The target is a bacterial glutaredoxin domain-containing protein.

Target sequence: MIYLYSKPNCPKCEARYVELDTQGVDYEVRDARRLEGGLPVDDLDAIDREAHVQLNMNNMELPVEVQVD

Starting antibody Fv, numbered sequentially along each chain: VH: QVQLQQSGAELMNPGASVKISCKSTGYDYKYLSIEWVKQRPGHGLEWMGEILPKHGLINHNEKFKGKAIFTADASSNTAYMELSSLTSEDSAVYYCARKDFIDKTAFEYWGQGTLVTVSA VL: DVLMTQTPLSLPVSLGDQASISCRSSQTLLNSDGDNILEWYLQKPGQSPKLLIYKASERYSGVPDRVSGSGSGTDFTLKISRVEAEDLGVYYCFQTLHDPFTFGGGTKLEIK

Computed backbone of the complex, before any changes:
Amino acid sequence: MIYLYSKPNCPKCEARYVELDTQGVDYEVRDARRLEGGLPVDDLDAIDREAHVQLNMNNMELPVEVQVD
Amino acid sequence: QVQLQQSGAELMNPGASVKISCKSTGYDYKYLSIEWVKQRPGHGLEWMGEILPKHGLINHNEKFKGKAIFTADASSNTAYMELSSLTSEDSAVYYCARKDFIDKTAFEYWGQGTLVTVSA
Amino acid sequence: DVLMTQTPLSLPVSLGDQASISCRSSQTLLNSDGDNILEWYLQKPGQSPKLLIYKASERYSGVPDRVSGSGSGTDFTLKISRVEAEDLGVYYCFQTLHDPFTFGGGTKLEIK
């Protein structure tokens, strides 16, 4: 299961939707804006925290994805 | 052929809420957003926001955050906009439109518009 | 917000005249792929807006050759080479590169 962190008006995110759909890969979209500062830590789950790490490693560029088996 | 059919005109009391529907029929483009546009006489066109029905992502124009709520029902190909706490400034024609982000990034298809009139 | 400034606000013409409408944005509308994310719409009285031009210069299907778009970056122009009755109405430029999406104020093309 892939969790894809995206936002509206994101061409790279839109391209990734097409790629995953063409491959027949199941994914769930999450609003990447939930990873912005000011949110309580308790509102973020383990997938969100991993996505935040991936976002930092990806130079704050969207999309980012978390694979969960 | 893609068509967007909006719900009919509404005459509303101040302070009430109204929910406008936008049903998509014809060929569906898999990668789209439903856009909402306000047209008040003398004010031209204003983009209110969008919903990406497949993924549930919503983007508001901050001006309309708290005034408009966008939802969608993928099983019926219908998007909705709810306007709350109506005032005379909400009297307008409201359009839905589709943006296809694969081939074109333009509002290719528009609904017929829904007139909302808020009594004084 | 990106400010979209259209001039003129009203453009009175005779049928057969050439018409030219300007749209200027407060920020560049050129994206990283080299496309200008600028559209033109015509709204006739009592009707929904209709797409005429996308990516600044691409005519939408069914739009006659006498309607053309040009420009890049922050300065854009819509031209109608020979105005016909079906061209009358209000023209809007529109950008969808920057959030929030913003329309120009409109230009009314009308018979003088």

Everything said here about structures and binding is computed, and none of it has been measured.

## Variant 1: VH Y31D + E50Y

The starting design, which serves as the initial working design, has no reliable pose on the target, so no contacts can be assigned to VH Tyr31 in CDR-H1 or Glu50 in CDR-H2. Exchanging an aromatic ring for an acid at the former, and the reverse at the latter, is predicted to weaken binding. The pose remains uncertain and offers no explanation.

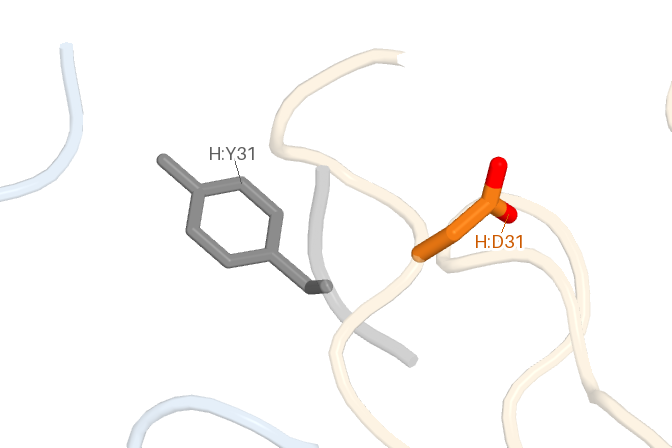
VH Y31D, with the old binder superimposed on the new pose and no target residue near enough to draw; close-ups show old side chains in gray, new ones in orange and target residues in blue. Only one of the repeated predictions is pictured each time, with dashes for its possible hydrogen bonds; some don't hold up in repeat predictions, and the text doesn't count them.

## Variant 2: VH Y31H + L57K + VL D99E

Here VH Tyr31 becomes a smaller, more polar ring, VH Leu57 in CDR-H2 takes a positive charge, and the acid at VL Asp99 in CDR-L3 is lengthened. None has known partners. The variant is predicted to bind more weakly, again without a dependable pose.

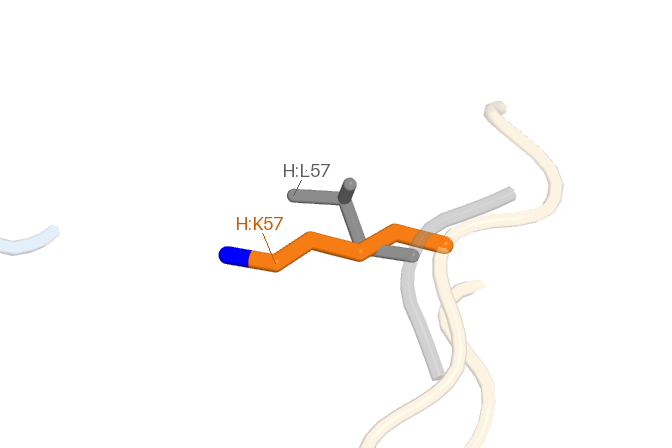
VH L57K, with the old binder superimposed on the new pose and no target residue within range.

## Variant 3: VH E50Y + N59E + F101Y

These mutations move an acid within CDR-H2, put a ring at VH position 50 and add a hydroxyl to VH Phe101 in CDR-H3. The original contacts are unknown. Predicted binding is weaker, and with the placement still unresolved, no individual mutation can be blamed.

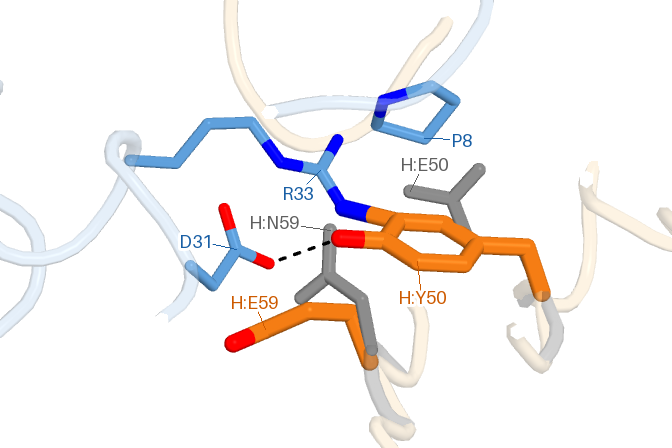
VH E50Y + N59E near target Pro8, Asp31 and Arg33, with the old binder superimposed on the new pose.

## Variant 4: VH H55L + VL F101S

VH His55 in CDR-H2 and VL Phe101 in CDR-L3, neither with established contacts, both give up their rings. The pair is predicted to bind more weakly. Leucine cannot form side-chain hydrogen bonds and serine offers little packing surface, but the model is too uncertain to show whether either loss matters.

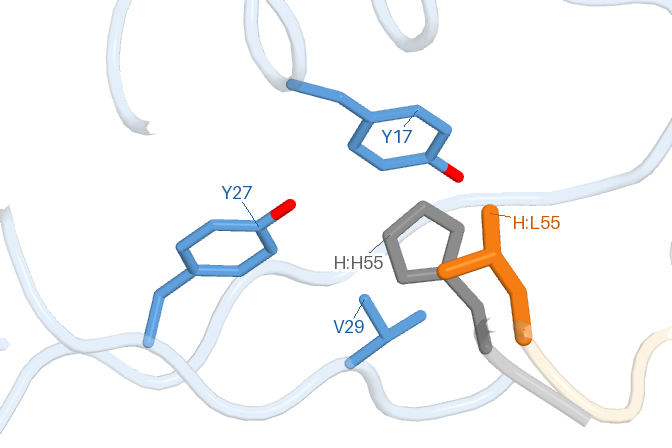
VH H55L beside target Tyr17, Tyr27 and Val29.

## Variant 5: VH L57F + VL T96V

VH Leu57 grows into an aromatic residue, while VL Thr96 in CDR-L3 trades its hydroxyl for a methyl. Their partners are undetermined. This more hydrophobic variant is predicted to bind more weakly, and no trustworthy pose emerges.

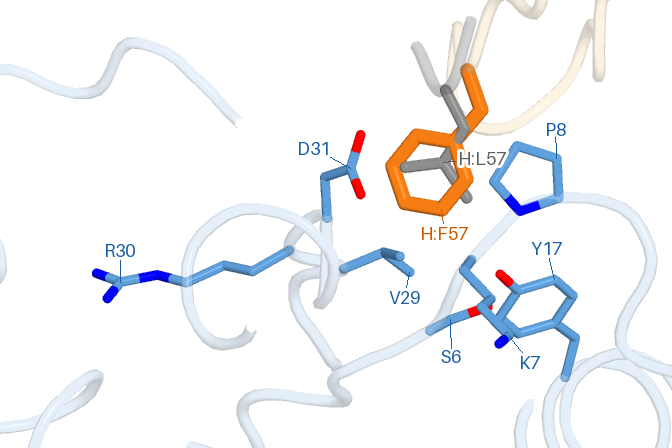
VH L57F with target Ser6, Lys7, Pro8, Tyr17, Val29, Arg30 and Asp31.

## Variant 6: VH L57F + I102L + VL D99K

Phenylalanine at VH position 57 is now combined with a shifted branch at VH Ile102 in CDR-H3 and a charge reversal at VL Asp99, all without known starting contacts. The prediction is for weaker binding. The structure is too doubtful to separate the effects of shape and charge.

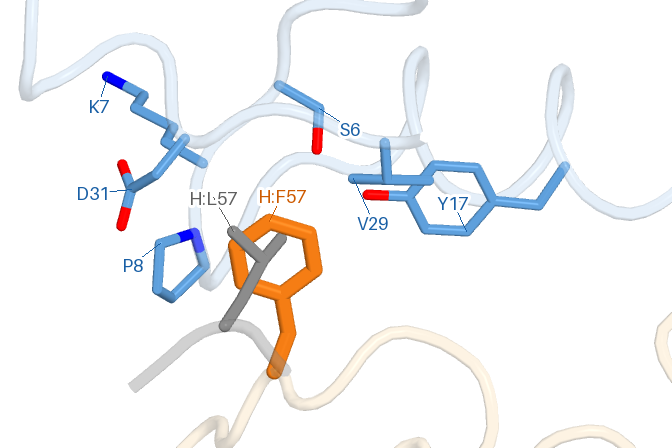
VH L57F among target Ser6, Lys7, Pro8, Tyr17, Val29 and Asp31.

## Variant 7: VH H55P + VL D99S

Proline replaces VH His55, and a small neutral serine replaces VL Asp99; neither original residue can be placed against the target. Binding is predicted to weaken. Proline restricts the backbone and could distort CDR-H2, although without a credible pose this is conjecture.

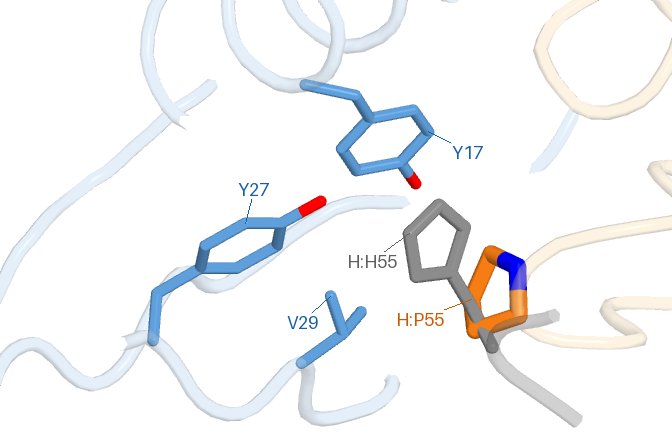
VH H55P near target Tyr17, Tyr27 and Val29.

## Variant 8: VH Y29G + I58T

This variant removes the side chain of VH Tyr29 in CDR-H1 and makes VH Ile58 in CDR-H2 smaller and polar. No contacts are established for either. It is predicted to bind more weakly. Losing hydrophobic bulk might loosen the loops, but the unsettled model cannot confirm this.

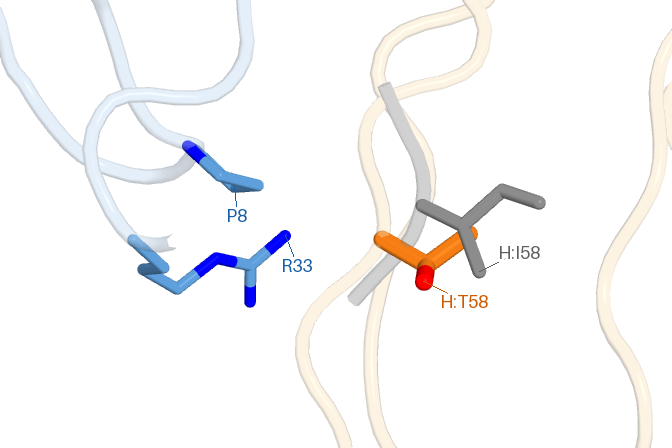
VH I58T with target Pro8 and Arg33.

## Variant 9: VH Y31F + L57D + I102L

VH Tyr31 loses its hydroxyl, Leu57 becomes acidic and Ile102 changes to its isomer, all at positions whose partners are unknown. Together the mutations are predicted to weaken binding, and they yield no reliable contacts to explain why.

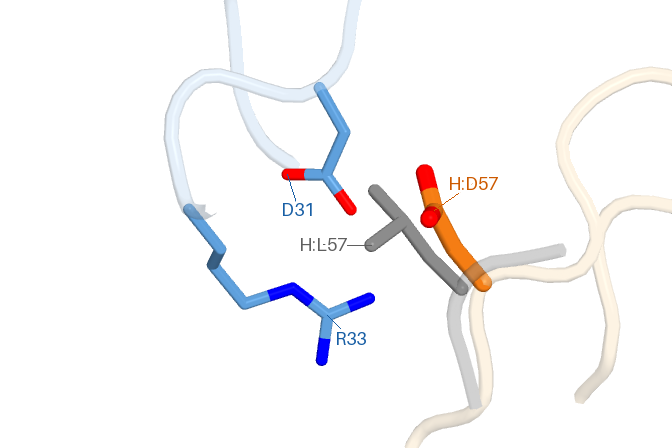
VH L57D near target Asp31 and Arg33, with the old binder superimposed on the new pose.

## Variant 10: VH Y31F + L57N

Phenylalanine at VH position 31 is paired this time with a neutral amide in place of VH Leu57, still without defined starting contacts. Weaker binding is predicted, and the pose stays uncertain. A new charge is therefore not needed for a loss, though either mutation could be responsible.

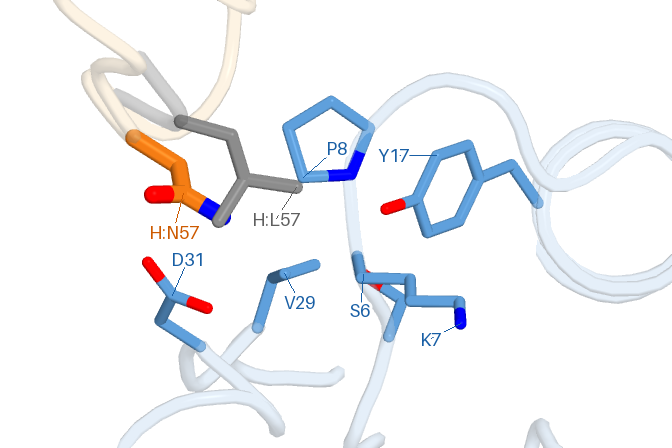
VH L57N with target Ser6, Lys7, Pro8, Tyr17, Val29 and Asp31.

## Variant 11: VH L57I

This mutation keeps the size and hydrophobicity of VH Leu57, whose partners remain unassigned, and moves its branch closer to the backbone. The variant is predicted to bind more weakly, so the starting sequence remains the working design. No firm pose appears, but this isolated change suggests that leucine's particular shape matters, consistent with the losses in every other variant that replaces it.

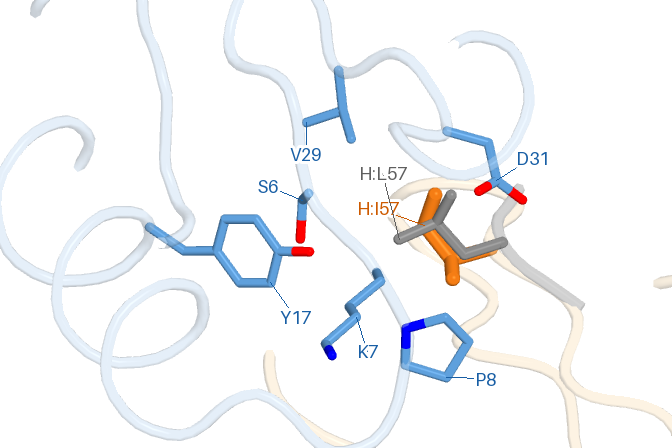
VH L57I among target Ser6, Lys7, Pro8, Tyr17, Val29 and Asp31.

## Variant 12: VH K54R + F101L

VH Lys54 in CDR-H2 keeps its charge as arginine, and VH Phe101 in CDR-H3 becomes a smaller, aliphatic leucine. Neither original residue has assignable contacts. The variant is predicted to bind more tightly and becomes the working design.

A pose can now be interpreted. VH Arg54 forms a salt bridge with the target's helical Asp21 and a hydrogen bond to Tyr27 on a strand, while VH Leu101 rests against target Glu14. Arginine's broad guanidinium group may reach both partners more readily than lysine's amine, and leucine may fit the helix surface better than a ring. Their contributions cannot be separated.

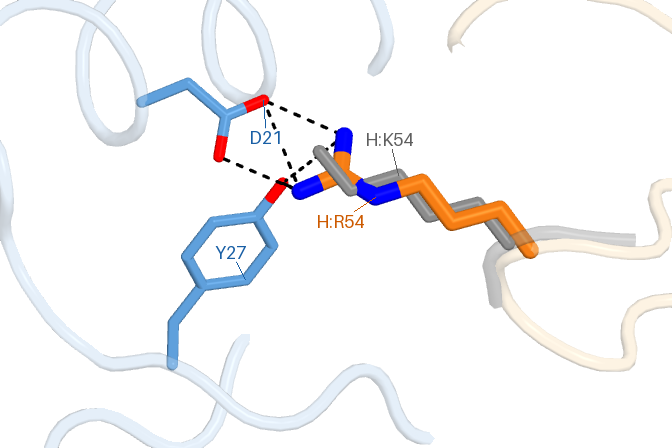
VH K54R with target Asp21 and Tyr27.

## Variant 13: VH H55Y

In the working design, VH His55 lies against target Tyr17 and Val29 and hydrogen-bonds to target Tyr27. With tyrosine in its place, the Fv is predicted to bind more tightly, and the mutation is carried forward.

VH Tyr55 preserves these interactions and also packs against target Tyr27. The larger ring probably covers more of the hydrophobic patch between helix and strand. A preference for a ring that can hydrogen-bond would also fit the earlier leucine and proline variants, although both carried other mutations.

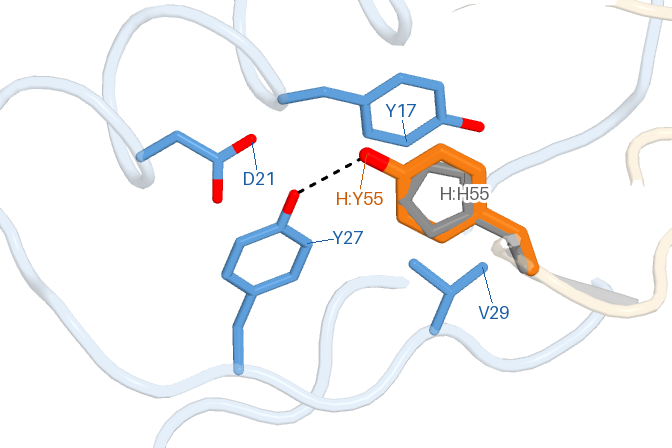
VH H55Y with target Tyr17, Asp21, Tyr27 and Val29.

## Variant 14: VH R54H + Y55H

Histidine replaces both VH Arg54, which pairs with target Asp21, and VH Tyr55, which contacts target Tyr17, Tyr27 and Val29. Predicted binding is weaker, and both mutations are discarded.

VH His54 makes no persistent contact, presumably being too short and too rarely charged to maintain the salt bridge. VH His55 still meets target Tyr17 and Val29 but loses both packing and hydrogen bonding with Tyr27. Each change plausibly contributes.

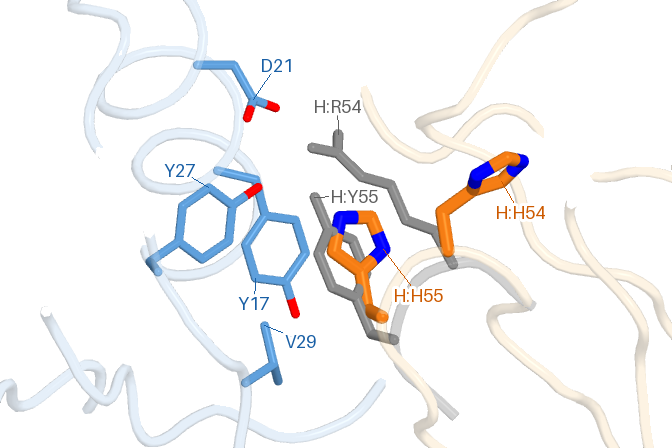
VH R54H + Y55H with target Tyr17, Asp21, Tyr27 and Val29.

## Variant 15: VH D28T

VH Asp28 in CDR-H1, which has no lasting contact with the target, becomes a neutral threonine. Predicted binding is essentially unchanged, and the working design keeps aspartate. Threonine finds no partner either, suggesting that this position lies outside the interface.

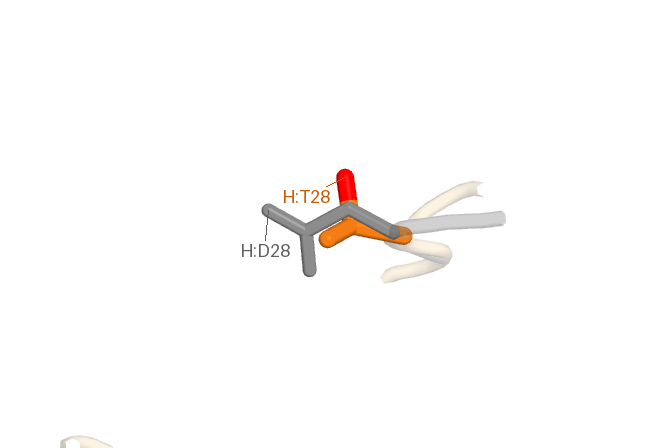
VH D28T, with no target residue close enough to show.

## Variant 16: VH Y31I + L101H

VH Tyr31 packs against target Tyr17 and Val18 and hydrogen-bonds to Asp21, while VH Leu101 lies on target Glu14 in the same helix. They become isoleucine and histidine, respectively. The variant is predicted to bind much more weakly and is set aside.

Neither new residue holds a contact, and the unmutated VH Ile102 also loses its packing against target Glu14. Isoleucine lacks tyrosine's reach and hydroxyl, and histidine is a polar substitute for leucine. The damage thus appears to spread along the helix face, though its source is not isolated.

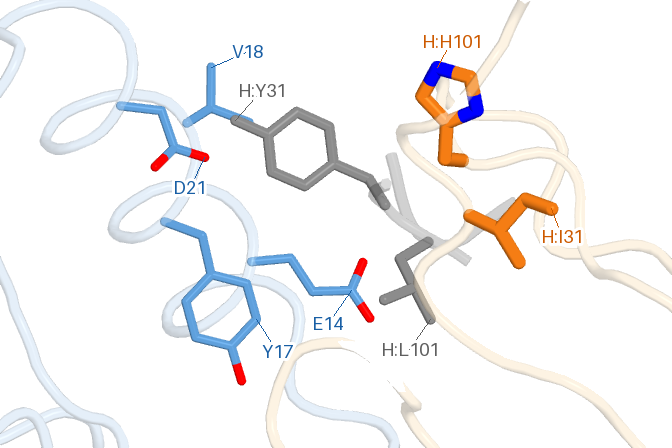
VH Y31I + L101H with target Glu14, Tyr17, Val18 and Asp21.

## Variant 17: VH I102Y + VL L97T

VH Ile102, which sits against target Glu14 and Val18, becomes tyrosine. VL Leu97 in CDR-L3, which only grazes target Asn9, becomes threonine. Far weaker binding is predicted, and the working design stands.

VH Tyr102 retains target Val18 but loses Glu14, whereas VL Thr97 brushes Asn9 much as leucine does. A poor fit of the bulky ring against the helix is the likelier cause, although an indirect effect from VL cannot be excluded.

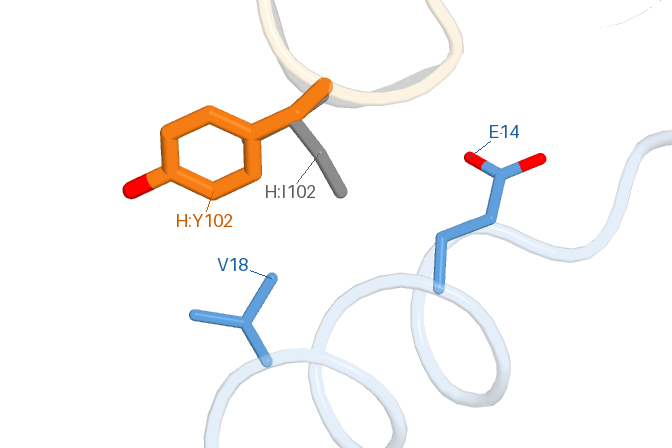
VH I102Y beside target Glu14 and Val18.

## Variant 18: VH K104S + T105R + VL S32E

VH Lys104 and Thr105 in CDR-H3 and VL Ser32 in CDR-L1 make no sustained contact with the target. The mutations shift a positive charge one position along CDR-H3 and add an acid to VL. The variant is predicted to bind more tightly, and all three are kept.

VH Arg105 hydrogen-bonds to target Asn9 and forms a salt bridge with Glu14, partners that threonine is probably too short to reach. VH Ser104 remains out of contact, and VL Glu32 only skims the oppositely charged target Lys12. Arginine offers the clearest explanation, but it is not tested alone.

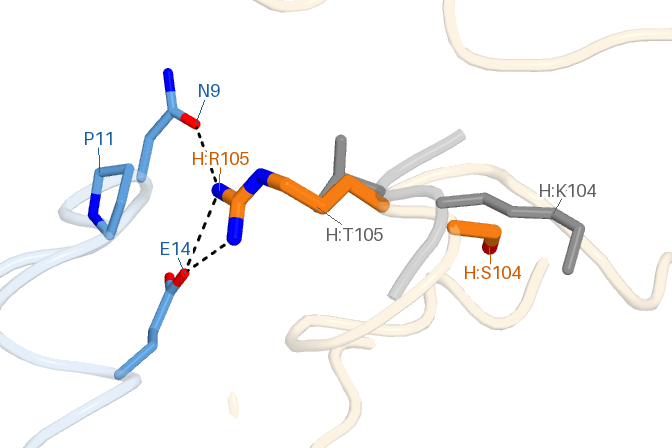
VH K104S + T105R with target Asn9, Pro11 and Glu14.

## What the target wants from a binder

The best design overall is variant 18, carrying VH K54R + H55Y + F101L + K104S + T105R + VL S32E. It is predicted to bind much more tightly than the starting design, with an interface modelled at moderate confidence.

Final sequence: VH: QVQLQQSGAELMNPGASVKISCKSTGYDYKYLSIEWVKQRPGHGLEWMGEILPRYGLINHNEKFKGKAIFTADASSNTAYMELSSLTSEDSAVYYCARKDLIDSRAFEYWGQGTLVTVSA VL: DVLMTQTPLSLPVSLGDQASISCRSSQTLLNEDGDNILEWYLQKPGQSPKLLIYKASERYSGVPDRVSGSGSGTDFTLKISRVEAEDLGVYYCFQTLHDPFTFGGGTKLEIK

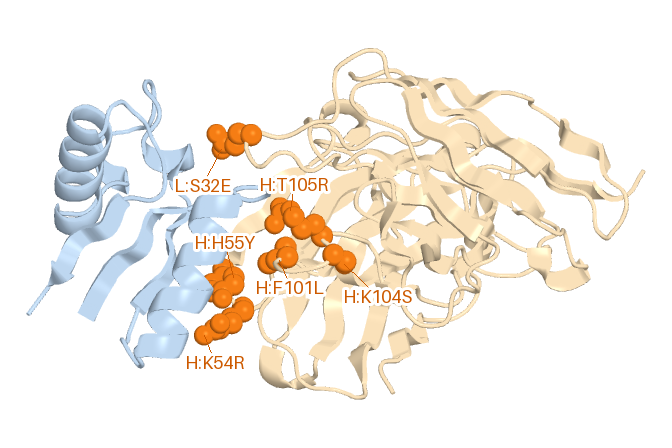
The final complex, with the target in pale blue, the binder in pale orange and side chains that differ from the start as orange spheres.

The predictions favor a binder that covers the target's helix from Glu14 to Asp21, with long, positively charged side chains at either end: VH Arg105 for Glu14 and VH Arg54 for Asp21. Between them, target Tyr17 and Val18, together with Tyr27 and Val29 on the adjoining strand, suit aromatic residues that also hydrogen-bond, as VH Tyr31 and Tyr55 do. Aliphatic VH Leu101 and Ile102 are favored against target Glu14, with Ile102 also covering Val18.

Beside the helix, the models favor leucine at VH position 57, where it fits against target Ser6, Lys7, Pro8, Val29 and Asp31. VH Leu52 and Asn59 also pack against Pro8, while Asn59 and the backbone of VH Ile58 hydrogen-bond to target Arg33. VL Phe101 and the backbone of VL Thr96 engage target Asn9. These supporting contacts are not tested individually.

The predictions discourage replacing VH Leu57, even with isoleucine, or shrinking VH Tyr55. With less certainty, since the mutations come in combinations, they also argue against losing VH Tyr31, removing the charge at VH position 54, or placing rings at VH positions 101 and 102.